Target, a bacterial XdhC family protein or one domain of it: MKEIYETLVQLISEGTPVALATIVRVRGSVPREVGTKMSVHSLGQHVGTVGGGCGEGEVIRAGLLAIHTGEAQRLEVDLTEDISMESLGVCGGIMEVFVEPFQ

Starting design, an 87-residue minibinder: DEKIKELKKMIKELKESPNSPDAFKRLFDIHEFASDIYTDYVEEEEKRGKEDSKEGEEEEDKELNFYLKVSEVLGKIFKIIKKFRKQ

Folding the sequences together gives this model.
């Protein structure tokens, strides 16, 4: 947690636009807990994880959109609808993620 | 309740001096403090088992909305801090 904030301060101080994604609610078998954070940087690079691979693409896209628009957003990432991922037994459940820009 | 009072004090102090050299760090210290208030609440409710009840969901919604409101305020302050840095 503190490492994410230190990274944000560093990037913002260097003039790099960022977004911060936070899991704010979970239902079912989600790999990470409420409060888990991931930063999204320009060009889609990220630090941290919200799902260990599951659903991260959608969160990264939301972070880039937030950087572009300057508007925070709240999204629901439904991991249960990925039939191939459920068949492999890696991810399930639904997480709500709050994405806020700092640009 | 003491945590909420401290949070509000931290926000007020940041608003009063947004041009300090450590303003971004202070902003994210406040963001972390607010995040911890919400996540501590969620963790304690999970230990009590209230998260699965309708009353627990309504109370969690109130706590989440407060955190989101704090985030909105900090976002506005961030833009102010950035303007001072560009000058």
């Amino acid at each position: 947690m503190k490492e994410i904030y230190e990274t944000l301060v560093q990037l913002i101080s260097e003039g790099t636009p960022v977004a911060l994604a936070t899991i704010v609610r979970v239902r079912g078998s989600v790999p990470r807990e409420v409060g888990t954070k991931m930063s999204v940087h320009s060009l889609g690079q990220h630090v941290g994880t919200v799902g260990g691979g599951c659903g991260e693409g959608e969160v990264i896209r939301a972070g880039l959109l937030a950087i572009h628009t300057g508007e925070a957003q709240r999204l629901e990432v439904d991991l249960t609808e990925d039939i191939s991922m459920e068949s492999l037994g890696v991810c399930g459940g639904i997480m709500e993620v709050f994405v806020e820009p700092f640009q | 309740d003491e945590k909420i009072k401290e949070l509000k004090k931290m926000i007020k102090e940041l608003k009063e001096s947004p041009n300090s050299p450590d303003a971004f760090k202070r902003l994210f210290d406040i963001h972390e403090f607010a995040s911890d208030i919400y996540t501590d609440y969620v963790e304690e409710e999970e230990k009590r088992g209230k998260e699965d009840s309708k009353e627990g969901e309504e109370e969690e919604d109130k706590e989440l909305n407060f955190y989101l409101k704090v985030s909105e305020v900090l976002g506005k302050i961030f833009k102010i801090i950035k303007k001072f840095r560009k000058q």

The site spans a target helix bearing Y5, L8, V9 and I12, strands bearing V24, R25, K37, R74, F98, E100 and F102, and the loop residues V34 and Q103. The binder meets it with its second and third helices. All structures and binding effects here are computed, not measured. Each trial mutates the template, meaning the best design so far, and is compared with it.

Trial 1 makes L68D/F78S, and the predicted hold on the target is far looser. In the template's third helix, L68 rests on target R74 and F98, and F78 on target I12, F102 and Q103. The variant finds no reliable pose, probably because small polar side chains cannot cover these largely hydrophobic patches.

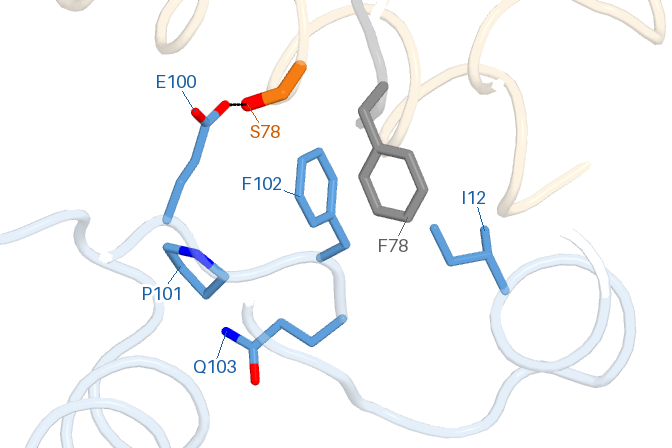
F78S near target I12, F102 and Q103, with the old side chain gray, the new one orange and target residues blue. Here and below, any dashes link polar atoms that lie close in one sampled model; a bond that most other predictions lack is treated as absent in the text.

In trial 2, the computed effect of E32Y/L68Y on binding is neutral. On the second helix, Y32 keeps the contact with target Y5 and adds M1. Y68 covers target R74 and F98 as leucine did, so that patch seems to accept a ring.

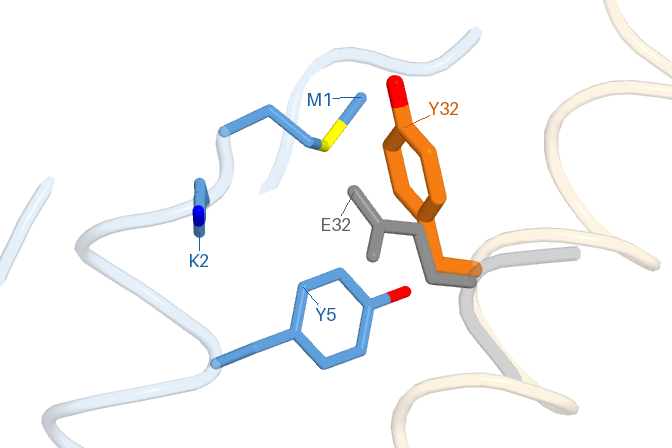
E32Y beside target M1, K2 and Y5.

With E32D/Y38K in trial 3, the binder is predicted to grip worse. D32 gains a salt bridge to target K2 and a hydrogen bond to Y5. K38, also on the second helix, still lies against target V24 and V34 but lacks tyrosine's hydrogen bond to the V24 backbone. Binder H31 and S35 also lose their bonds to target Y5 and K37, and the losses apparently outweigh the gains.

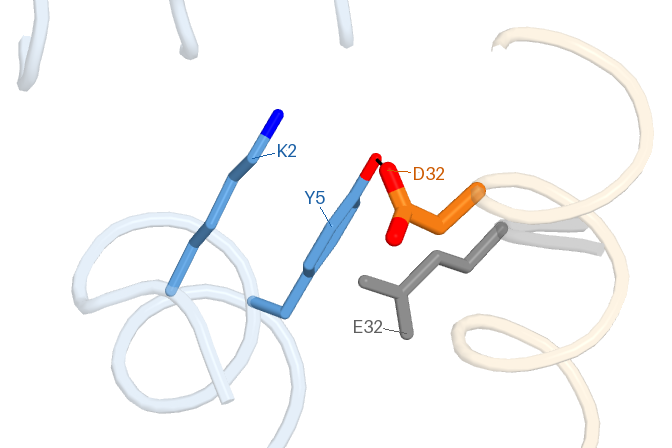
E32D beside target K2 and Y5.

Trial 4 makes F24W/F28E, and the modelled hold is far looser, with no dependable pose. The template's second helix sets F24 against target I12, and F28 among target Y5, L8, V9, I12 and F102. Burying a charge there is likely costly, though the bulkier tryptophan may contribute.

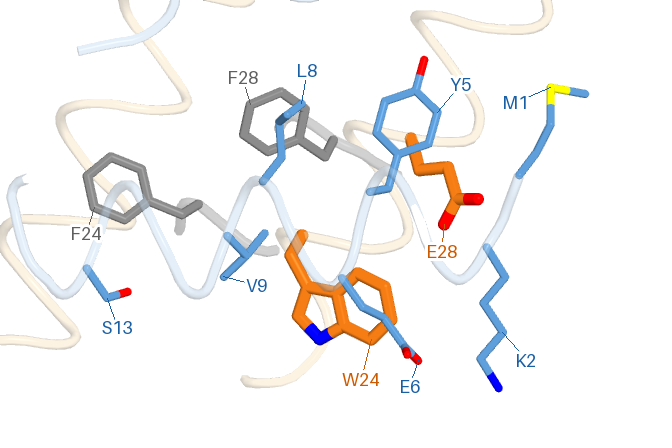
F24W/F28E near target Y5, L8, V9 and S13.

In trial 5, the predicted effect of E51D/K82D is an improvement. Position 51 sits in a loop, without lasting target contact before or after. On the third helix, K82 lies against the target's last residue, Q103, and hydrogen-bonds to its backbone, whereas D82 only grazes it. The contacts do not explain the gain. This variant becomes the template.

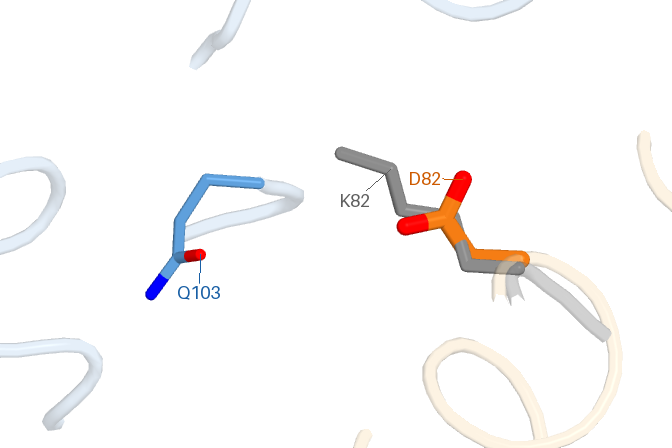
K82D beside target Q103.

With D61E/R85S in trial 6, the binder is expected to grip about the same. Both sit on the third helix. The longer E61 keeps the salt bridge to target R25 and adds one to R74, while binder L68 loses touch with R74, perhaps an even trade. S85 gives up a faint contact with target S13.

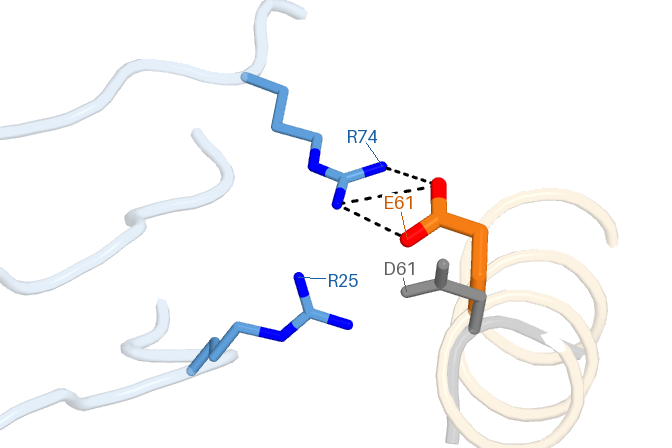
D61E with target R25 and R74.

Trial 7 makes V42F/S71P, and the predicted hold is far looser, with no trustworthy pose. In the template, V42 meets target V34, while S71 touches target F98 and hydrogen-bonds to E100. Proline removes that hydroxyl and probably distorts the third helix, and phenylalanine may crowd V34.

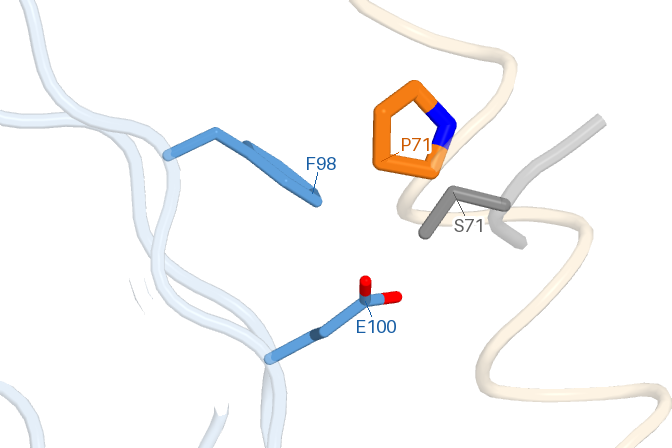
S71P beside target F98 and E100.

In trial 8, the computed effect of F28A/E60D is neutral. Alanine gives up the ring's broad packing and merely brushes target Y5 and V9. The shorter D60, on the third helix, loses the salt bridge to target R25. Binder F24 picks up target S13, but the contacts hardly explain why so much can go at no apparent cost.

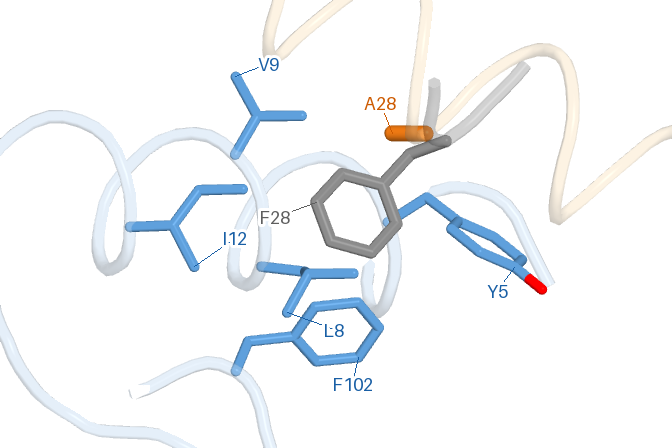
F28A facing target Y5, L8, V9, I12 and F102.

With D1S/S71T in trial 9, the binder is predicted to grip better. Position 1 stays clear of the target. T71 keeps the contact with target F98 and packs against E100 in place of serine's hydrogen bond. Its extra methyl may fill the space more snugly, though neither mutation is tried alone. Both join the template.

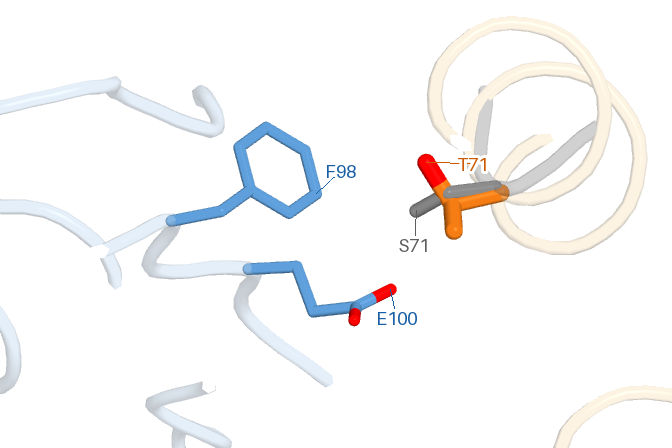
S71T beside target F98 and E100.

Trial 10 makes F28M/Y67F, and the modelled hold is neither firmer nor looser. Flexible, nonpolar M28 keeps the ring's target partners except I12. On the third helix, Y67 skims target T22, V24, K37 and E100, and F67 skims only V24, suggesting that this hydroxyl matters little.

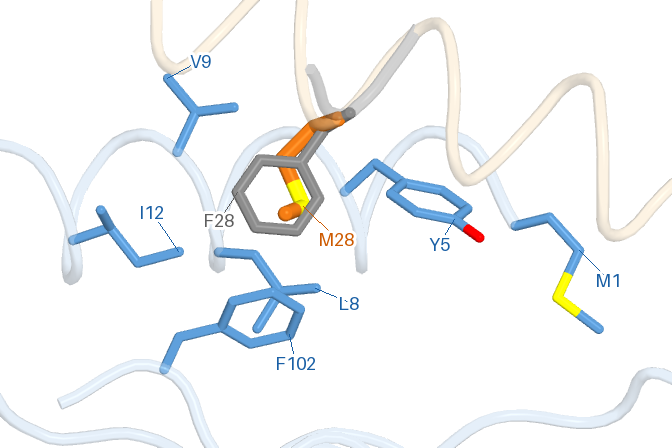
F28M among target Y5, L8, V9, I12 and F102.

In trial 11, the predicted effect of Y38F/L64F is a reduction in binding. F38 still covers target V24 and V34 but cannot hydrogen-bond to the V24 backbone. On the third helix, F64 extends leucine's contact with target V24 to R74 and F98, while binder L68 loses R74. The missing hydroxyl, crowding, or both could be responsible.

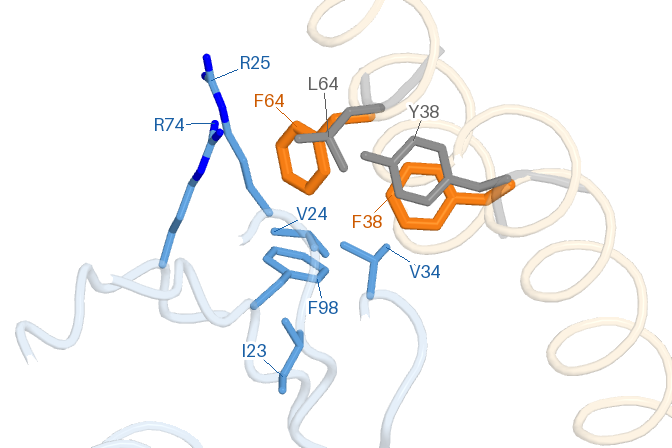
Y38F/L64F around target V24, V34, R74 and F98.

With L27E/F28V in trial 12, the binder is expected to grip far worse, and no convincing pose emerges. The template's L27, on the second helix, only grazes target F102. Since alanine is tolerated at 28, losing the ring is an unlikely explanation alone. A charge at 27 may disturb nonpolar packing, or branched valine may suit the helix poorly.

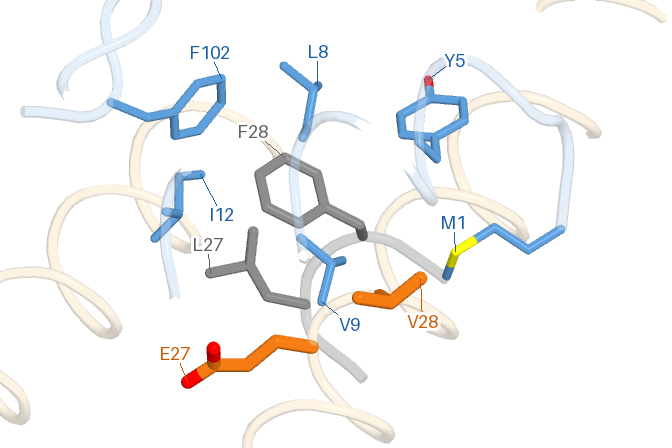
L27E/F28V laid onto the template's pose, near target Y5, V9, I12 and F102.

Trial 13 makes F24S/D61F, and the predicted hold is far looser, without a reliable pose. Serine removes the ring that covers target I12, and phenylalanine removes an acid paired with target R25. Either loss could matter.

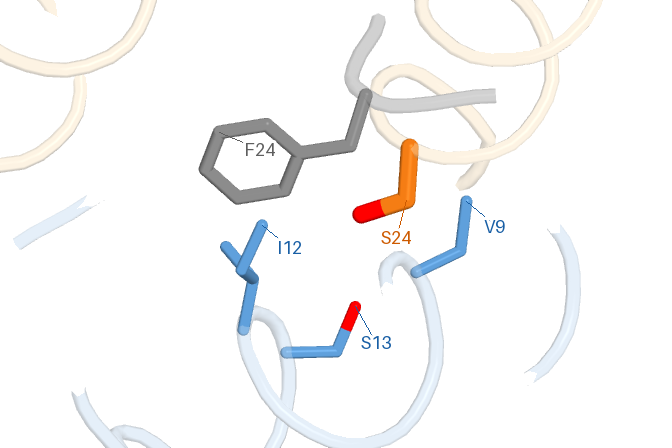
F24S laid onto the template's pose, near target V9, I12 and S13.

In trial 14, the computed effect of Y38E/Y67L is a large reduction, with no settled pose. Glutamate replaces the ring on target V24 and V34 with a charge, a likely mismatch for two valines. Leucine also removes the neighbouring ring at 67.

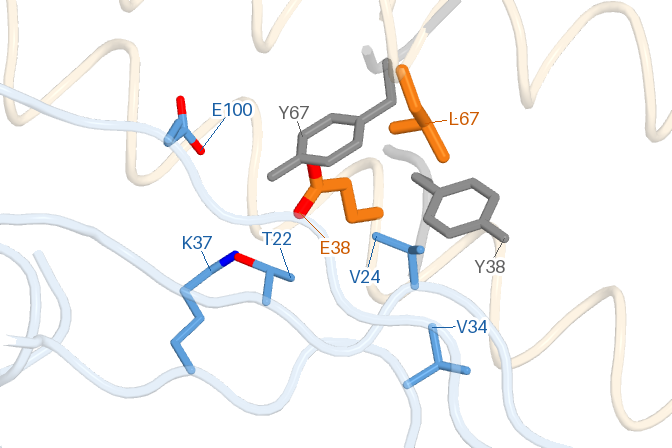
Y38E/Y67L laid onto the template's pose, near target T22, V24, V34 and K37.

With Y38Q/Y67V in trial 15, the binder is predicted to grip far worse, again lacking a credible pose. Glutamine is uncharged, so charge alone probably does not explain the previous result. Both variants remove the same rings, whose packing against the target or within the binder may be needed.

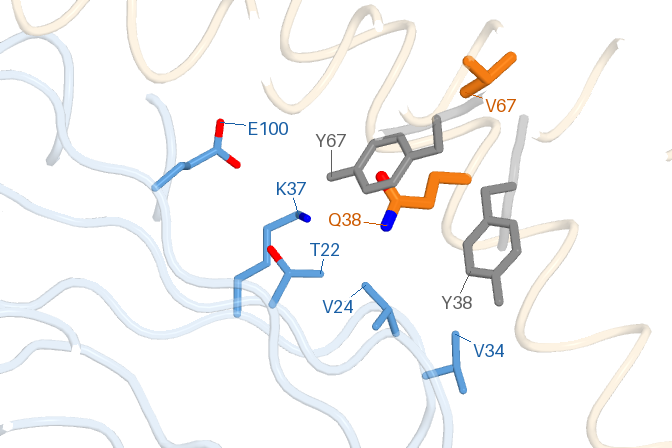
Y38Q/Y67V laid onto the template's pose, near target T22, V24, V34 and K37.

Trial 16 makes L27N/D36N, and the modelled hold is looser. N27 loses leucine's light touch on target F102. On the same helix, the template's D36 forms a salt bridge with target K2, which neutral asparagine cannot keep. Binder T71 also slips off target E100, hinting at a wider shift.

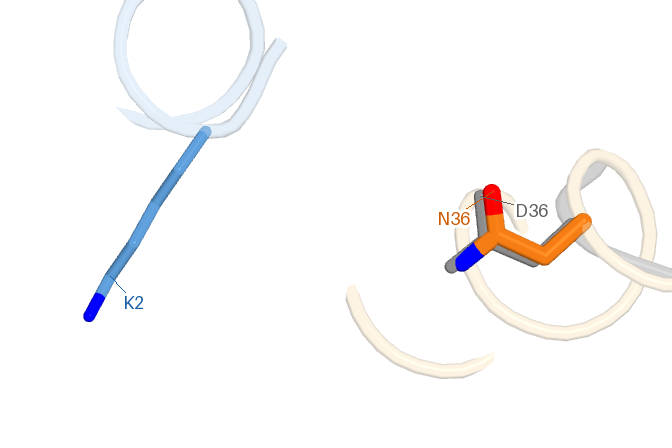
D36N near target K2.

The best design comes from trial 9. It carries D1S/E51D/S71T/K82D and is predicted to bind far better than the starting design.

Final sequence: SEKIKELKKMIKELKESPNSPDAFKRLFDIHEFASDIYTDYVEEEEKRGKDDSKEGEEEEDKELNFYLKVTEVLGKIFKIIDKFRKQ

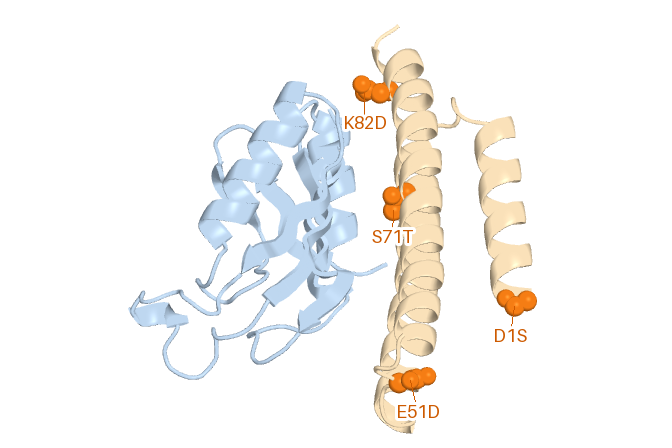
The final complex, with the target pale blue, the binder pale orange and side chains that differ from the start as orange spheres.

Because mutations come in pairs, what this target wants at any single position remains an inference. The predictions favor a binder with nonpolar cover: phenylalanine at 24 and 78 around target I12 and F102, leucine at 64 on target V24, and leucine or tyrosine at 68 on target F98. They favor tyrosine at 38, whose ring covers target V24 and V34 while its hydroxyl can bond to the backbone, along with a ring at 67 and leucine at 27. Binder position 28 accepts phenylalanine, methionine or even alanine.

Among polar contacts, the predictions favor acids at binder 36 and 61, facing target K2 and R25, and threonine at 71 against target F98 and E100. The best design also keeps H31 bonded to target Y5 and E100, and S35 to target K37. Extra contacts alone do not ensure a predicted gain. The changes to avoid are charged or small polar residues at the nonpolar positions, proline within the third helix, and replacement of Y38.